# Designing an antibody Fv against a NIPSNAP domain

The target was a NIPSNAP domain-containing protein from Pseudonocardiaceae. Its binding site spanned helices and neighbouring strands, mixing exposed hydrophobic side chains with charges of both signs.

Target sequence: MTEPWLLETRVFKLKPGTRAEFDRISREGTIPLMRRIGITVLAFGPSPLDEDEWHLVRAFPGVDERVRLAGSLYEQPEWAEFDGPVGEMMADYSTALVPVPESTVKLLSEPGAFA

Starting antibody Fv: VH: QVQLVQSGAEVKKPGASVKVSCKASGYTLWNVYYNWVRQAPRQGLEWMGMIRRKDGETRYAQKFKDRVTMTRDTSTSTVYMELSSLRSEDTAVYYCARDLSGDVEHILAYWGQGTLVTVSS VL: DIVMTQTPLSLSVTPGQPASISCRSSESLVDSLGQRFLYWYLHKPGQPPQLLIYLASNRASGVPDRFSGSGSGTDFTLKISRVEAEDVGVYYCMQSRQFPFTFGGGTKVEIK

Folding the sequences together gives this model.
Amino acid sequence: MTEPWLLETRVFKLKPGTRAEFDRISREGTIPLMRRIGITVLAFGPSPLDEDEWHLVRAFPGVDERVRLAGSLYEQPEWAEFDGPVGEMMADYSTALVPVPESTVKLLSEPGAFA
Amino acid sequence: QVQLVQSGAEVKKPGASVKVSCKASGYTLWNVYYNWVRQAPRQGLEWMGMIRRKDGETRYAQKFKDRVTMTRDTSTSTVYMELSSLRSEDTAVYYCARDLSGDVEHILAYWGQGTLVTVSS
Amino acid sequence: DIVMTQTPLSLSVTPGQPASISCRSSESLVDSLGQRFLYWYLHKPGQPPQLLIYLASNRASGVPDRFSGSGSGTDFTLKISRVEAEDVGVYYCMQSRQFPFTFGGGTKVEIK
């Protein structure tokens, strides 16, 4: 019996006028950092229907590894540069965790899985 | 690296109040919780409550809810715990502890050095 | 409130020998995803509590591999494969499955 992966969908509601900068910091900074430490980032970016909304889709190989990788991310020296600006741009966010088989994560990792 | 530095020891009389501060350095996470845990002489650890950085939402253990107030100042990265109507049994070392992340696990990962509060007449 | 019961209350251990500490909760500490909301802390004399094990079996950063945690449901165990002098202190289990967070009564570990 294999442990399910966790598909994490995070939706950020950003303060007015901050989405472009949030997107830049993410693309240039936080997303590359997540990938460097081994976090699977499946999708991210601005929402087409809400000018203040931005999304992040990640996957983790179980509950324990999700906690470990999240902790490792925040302890990276580079995170200190992002923590302040990112936190000031957020008005709120919500997170959903969906347990999925590893095969779903592999399918979603293929080129073109997201538009 | 996250570090938590607490205010110094206090000596108080019964009926007084005490306010202990806890200053965080390192990354702060927008939505993280800070916890207060105490240990009376020859006793175990006792969780008192927590406060969320982003909005100041608090949750107190029922035992303390009428006497404890937790606040935070995000501009100085400092959290406070105030305990009123002090009794001799409130003599304890008070610790602040920060959750690892803002998630539901509430892993008390980073601890301050502790603050001794002595309540005596 | 979830009651956390630790056994034994104290251990006196010859250096290099194993030690085992049990923690039992009055309710399950496991959620529907299998996440186990159980932690182990070491409180050394003159120091703040130190996180050793999170989520029942994961060693915190910097914790030697002689420490291991196991268990699920209501029964959890901390093992020290070879006790060393720096391991002296009081060990606590804690749960965060529901409020208020509660600690076990502690297990004092001493060197013979």

All structures and binding outcomes here were computed, and none was measured. Numbering runs sequentially along each chain, with antibody residues marked VH or VL.

At the start, CDR-H1 lay against target Y74, W79, D83 and Y93, while CDR-H3 paired two acidic residues with target R66. VL gathered around target V63, D64 and V67. This design was the first lead.

## Trial 1: VH positions 27 and 29

With Y to W at VH position 27 and L to H at VH position 29, predicted affinity stayed about level. Both new rings kept the packing against target Y74 and added hydrogen bonds to it, but both positions lost contact with target D83. The changes may have cancelled out, and neither was kept.

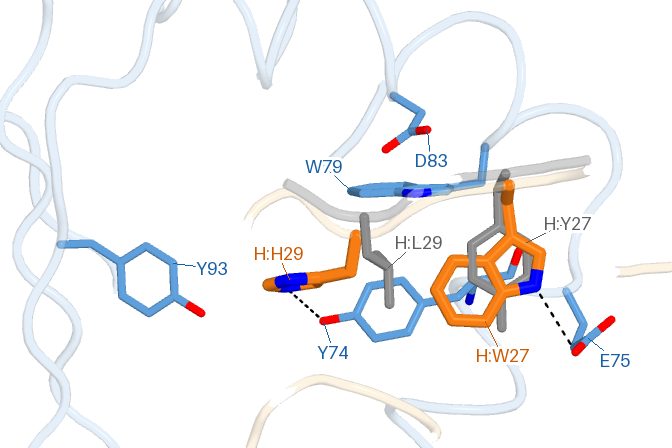
VH Y27 to W and L29 to H, with old side chains gray, new ones orange, and target Y74, E75, W79, D83 and Y93 blue. Only one of the repeated predictions is pictured each time, with dashes for its possible hydrogen bonds; the text goes by what most predictions agree on, which may be fewer bonds.

## Trial 2: VH position 101

S to K at VH position 101 gave weaker predicted binding than the current lead. Serine had only grazed target Y74, whereas lysine pressed against it. The pose shifted, and CDR-H1 lost its packing there and a hydrogen bond to target D83. The longer side chain probably crowded its neighbours, and serine stayed.

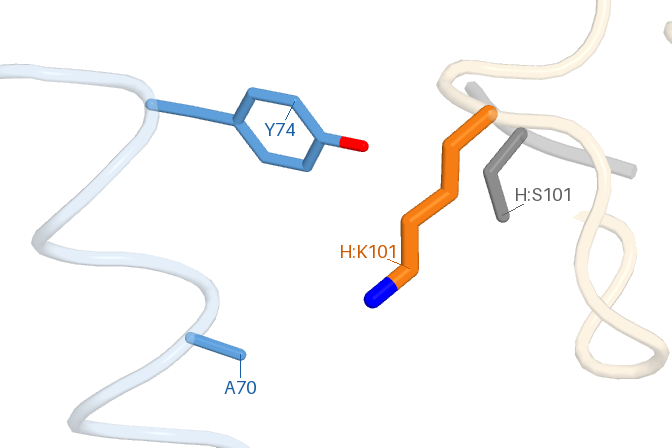
VH S101 to K near target A70 and Y74, with the old binder overlaid on the new pose.

## Trial 3: VL position 55

L to H at VL position 55 made little difference to modelled binding. Leucine's hydrophobic contact with target V67 gave way to a hydrogen bond with target D64. Meanwhile, VL R36 lost its salt bridge to D64, and VH E105 let go of target R66 and V67. The new bond may have offset these losses, but leucine was retained.

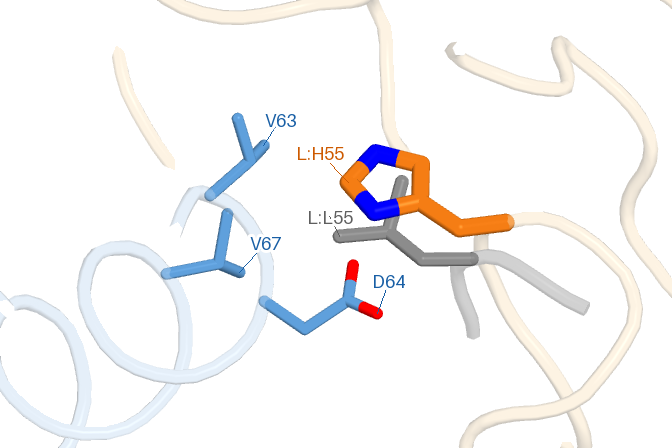
VL L55 to H beside target V63, D64 and V67.

## Trial 4: VH position 105

The variant with E to F at VH position 105 behaved as a poorer binder in the prediction. Phenylalanine kept contact with target V67 and reached V63, but could not replace glutamate's salt bridge to R66. Polar links to target Y93 and D64 also disappeared elsewhere. The extra packing apparently fell short, and glutamate stayed.

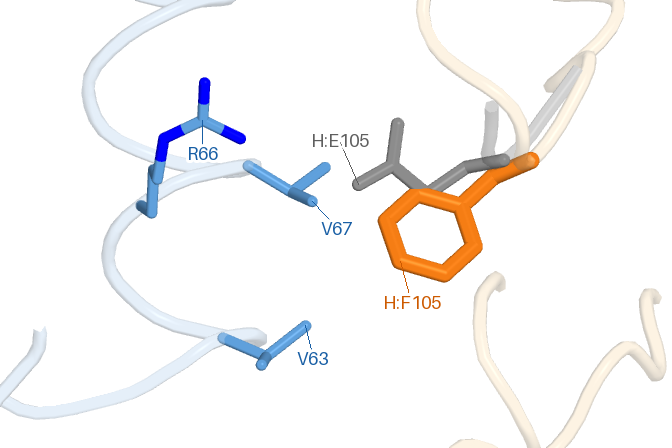
VH E105 to F beside target V63, R66 and V67.

## Trial 5: VL position 58

After N to H at VL position 58, predicted affinity fell. Histidine lay against target D64 and hydrogen-bonded to it, just as asparagine had, so the contacts did not explain the decline. The current lead stood.

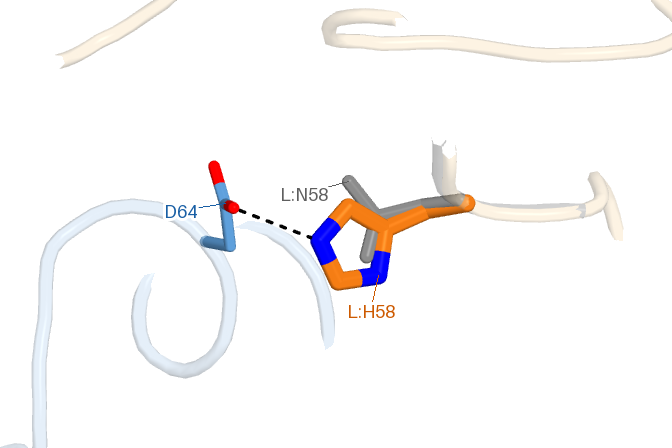
VL N58 to H next to target D64.

## Trial 6: VL position 58

N to R at VL position 58 was predicted to bind far more weakly than the current lead. Arginine could in principle pair with target D64, asparagine's partner, but the variant could not be placed reliably on the target. Together with the histidine result, this suggested a preference for a compact side chain. Asparagine remained.

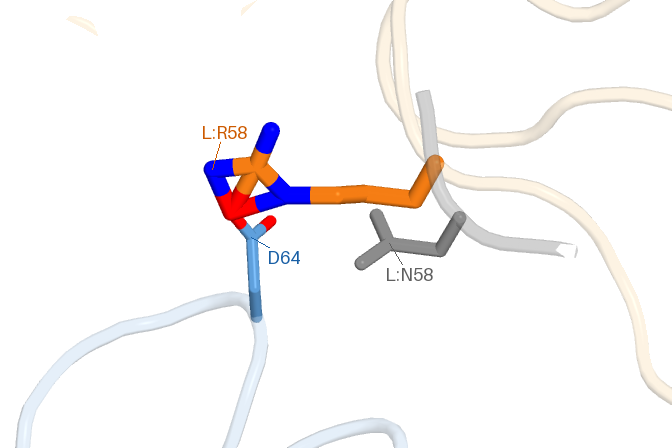
VL N58 to R, shown with target D64.

## Trial 7: VH positions 30 and 31

W to S at VH position 30 with N to I at VH position 31 severely impaired predicted binding. Tryptophan had covered target G87 and M90 through Y93, and asparagine had hydrogen-bonded to Y93. No dependable pose emerged for the variant. Losing either the broad ring or the polar amide could have been responsible, and both substitutions were dropped.

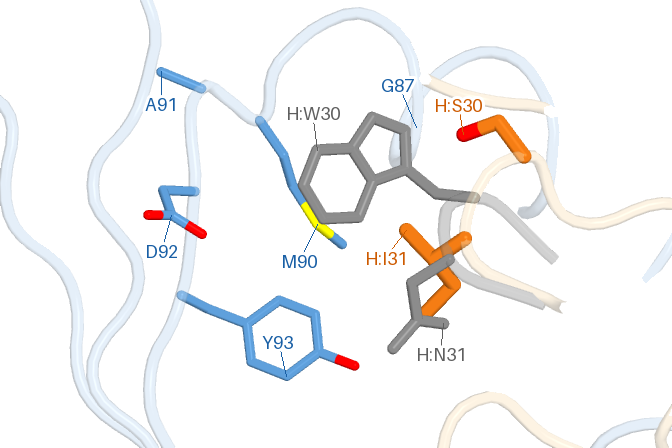
VH W30 to S and N31 to I, overlaid on the earlier pose near target G87 and M90 through Y93.

## Trial 8: VL position 33

The variant with L to F at VL position 33 was modelled as a weaker binder. Leucine had rested against target V63 and P99, while phenylalanine merely brushed P99. A flat ring probably fitted less well than a branched side chain, although both are hydrophobic. Leucine stayed.

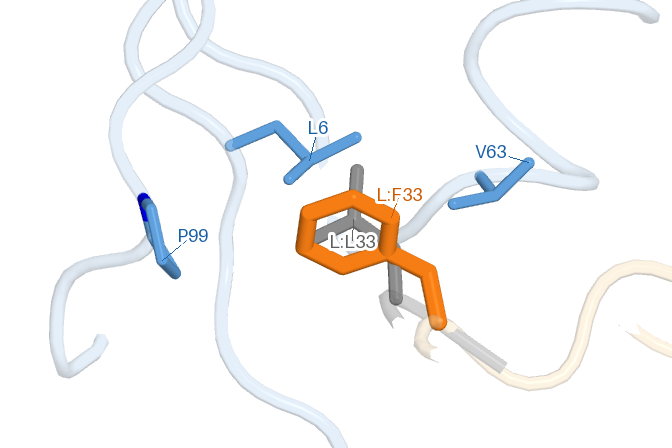
VL L33 to F near target L6, V63 and P99.

## Trial 9: VH position 54 and VL position 57

With K to R at VH position 54 and S to K at VL position 57, predicted affinity rose. Arginine preserved the salt bridge to target D92, and the new lysine formed one with target D64, which serine had scarcely reached. VH N31 lost its hydrogen bond to target Y93. The added charge pair was a plausible benefit, but neither substitution was tested alone. Both entered the current lead.

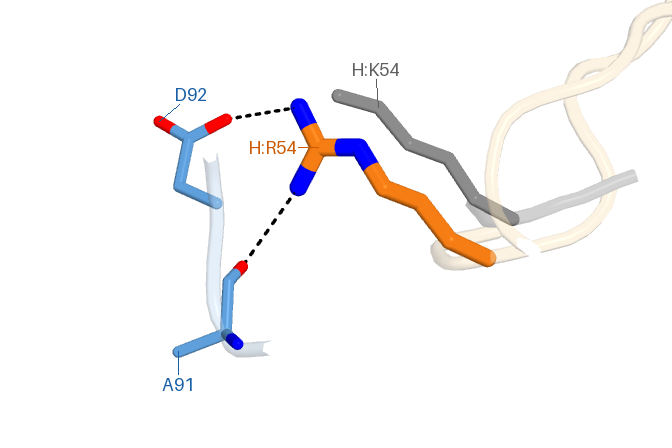
VH K54 to R beside target A91 and D92.

## Trial 10: VH position 30 and VL position 57

W to F at VH position 30 with K to S at VL position 57 was predicted to bind about as strongly as the current lead. Phenylalanine held target M90, D92 and Y93 but not G87 or A91, and serine gave up the bridge to D64. Either both losses mattered little or one substitution compensated for the other. Neither was adopted.

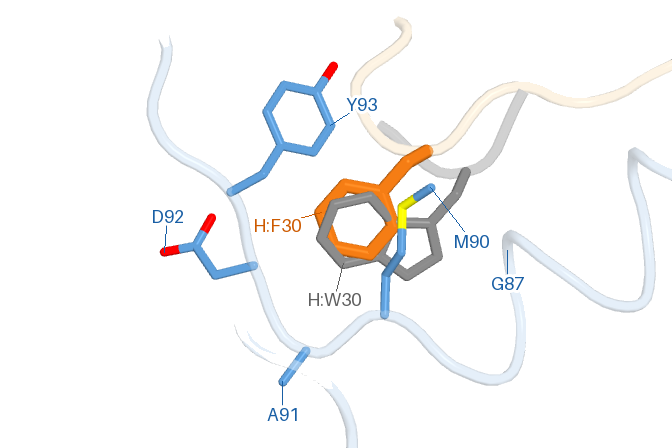
VH W30 to F near target G87 and M90 through Y93.

## Trial 11: VH position 103

D to M at VH position 103 sharply reduced predicted binding. In the current lead, aspartate bridged target R10 and R66. Methionine instead lay against R66 and A70 and made a backbone hydrogen bond to R66, while VH E105 lost its contacts. A neutral side chain seemed a poor match for two arginines, and aspartate stayed.

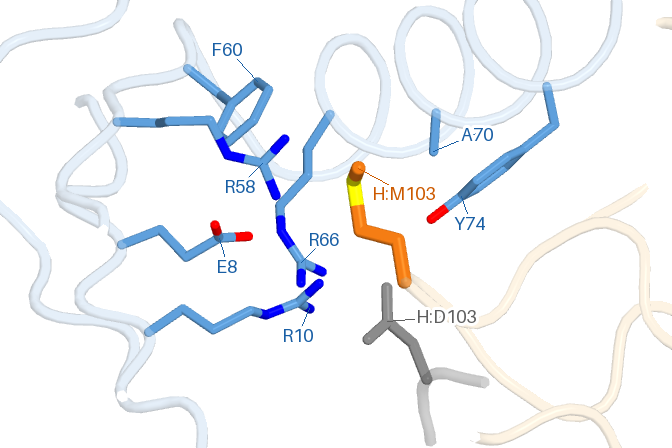
VH D103 to M among target residues including R10, R66 and A70.

## Trial 12: VL positions 57 and 58

The variant with K to N at VL position 57 and N to R at VL position 58 came out as a much weaker predicted binder. Both old residues had engaged target D64, and the variant had no trustworthy pose. VL R58 had been very damaging alone in trial 6, making it the likelier cause. The pair was discarded.

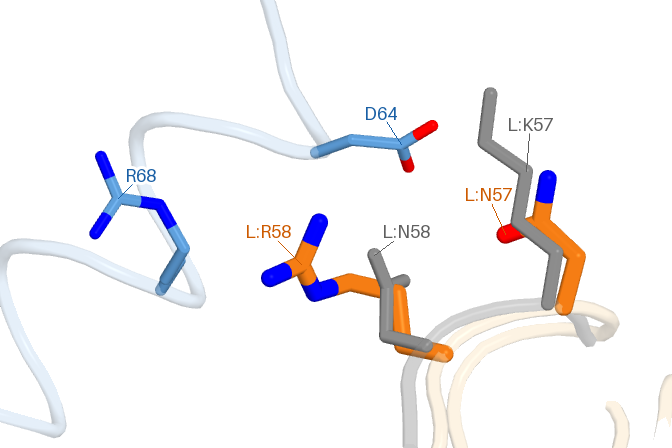
VL K57 to N and N58 to R, shown with target D64 and R68.

## Trial 13: VH position 110

Following Y to T at VH position 110, computed affinity decreased. Tyrosine had hydrogen-bonded to target E75, whereas threonine, probably too short, made no lasting contact. Contacts elsewhere rearranged, with gains at target R58, A80 and Y93 but losses at W79 and R66. Tyrosine was retained.

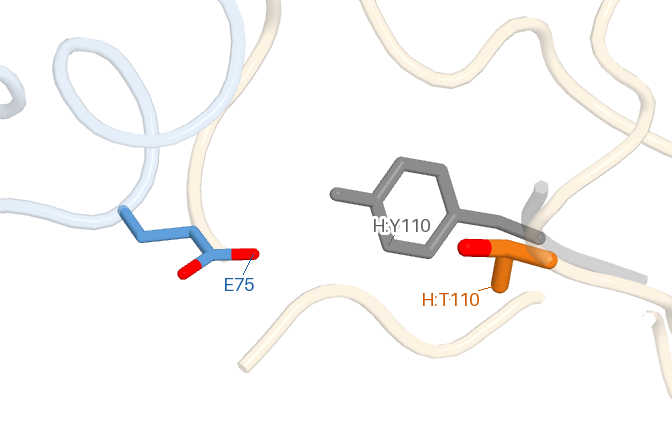
VH Y110 to T near target E75.

## Trial 14: VH position 53

R to G at VH position 53 gave weaker modelled binding than the current lead. Neither residue touched the target consistently, yet VH Y27 came off target W79 and VH T28 lost its hydrogen bonds to target D83. Arginine may have supported the neighbouring loop, or glycine may have loosened the backbone. Arginine stayed.

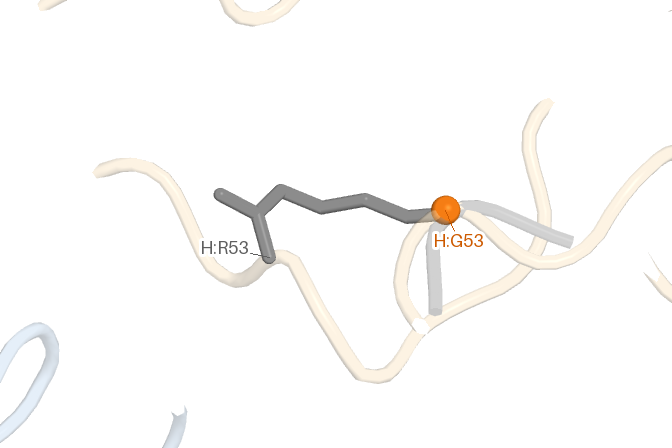
VH R53 to G, with no target residue near enough to show.

## Trial 15: VH position 100

L to W at VH position 100 improved predicted binding. Leucine had only skimmed target V67 and Y74. Tryptophan spread across V67, R68, G71 and E75 and hydrogen-bonded to E75. Having no side chain, target G71 probably left room on the helix for the broad ring.

Elsewhere, both salt bridges to target R66 disappeared, while hydrogen bonds formed to Y74 and Y93. The variant became the current lead.

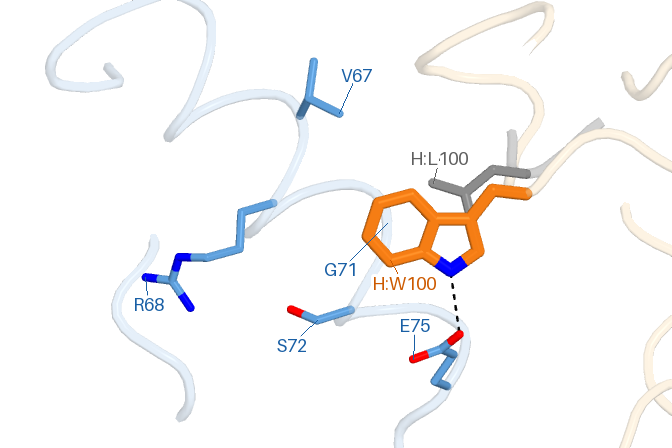
VH L100 to W beside target V67, R68, G71, S72 and E75.

## Trial 16: VH position 102

The variant with G to E at VH position 102 behaved as a stronger binder in the model. Glycine had hardly reached target Y93. Glutamate formed a salt bridge with target R10, hydrogen-bonded to Y74 and Y93, and leaned against Y74. An arginine and two tyrosines plausibly offered a ready home for a carboxylate. VH D103 also regained its bridge to target R66, and the substitution was carried forward.

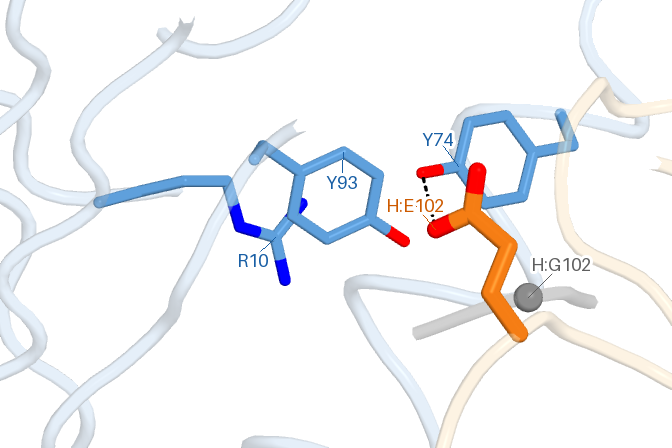
VH G102 to E among target R10, Y74 and Y93.

## Trial 17: VH position 103

With D to M at VH position 103, now alongside VH W100 and E102, predicted affinity fell. Salt bridges to target R10 and R66 again gave way to packing against R66 and A70. The penalty was smaller than in trial 11, perhaps because VH E102 now also paired with target R10. Aspartate was kept.

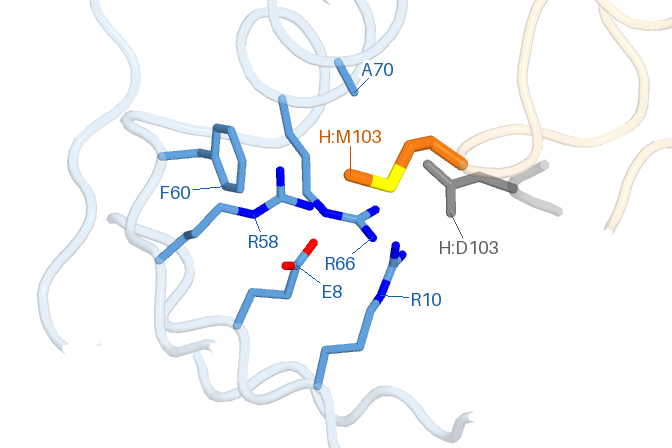
VH D103 to M near target E8, R10, R58, F60, R66 and A70.

## The resulting design

The best design came from trial 16 and carried four substitutions: K to R at VH position 54, L to W at VH position 100, G to E at VH position 102, and S to K at VL position 57. It was predicted to bind far better than the start, with a confidently modelled interface.

Final sequence: VH: QVQLVQSGAEVKKPGASVKVSCKASGYTLWNVYYNWVRQAPRQGLEWMGMIRRRDGETRYAQKFKDRVTMTRDTSTSTVYMELSSLRSEDTAVYYCARDWSEDVEHILAYWGQGTLVTVSS VL: DIVMTQTPLSLSVTPGQPASISCRSSESLVDSLGQRFLYWYLHKPGQPPQLLIYLAKNRASGVPDRFSGSGSGTDFTLKISRVEAEDVGVYYCMQSRQFPFTFGGGTKVEIK

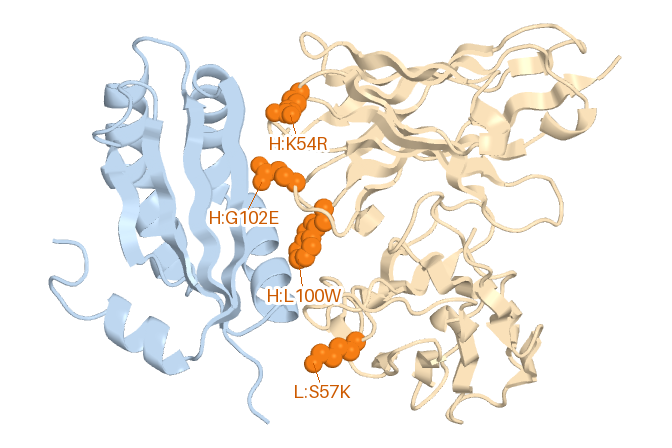
The final complex, with the target pale blue, the binder pale orange and the substituted side chains as orange spheres.

## What this target wants from a binder

The predictions favored a CDR-H3 combining a broad ring with well-placed acids: tryptophan at VH 100 over target G71, and carboxylates at VH 102, 103 and 105 facing target R10 and R66. They also favored a small residue at VH 101 and a tyrosine at VH 110 to reach target E75.

In CDR-H1, VH 27 to 29 held target Y74 and D83, while an aromatic at VH 30 and asparagine at VH 31 suited the patch around target Y93. Arginine at VH 54 and lysine at VL 57, facing target D92 and D64, were favored as a pair. VL 33 did better with leucine, and VL 58 with compact, polar asparagine.

The predictions argued against enlarging VL 58, trading the acids at VH 103 or 105 for hydrophobic residues, and putting glycine at VH 53, which mattered even without a steady contact of its own.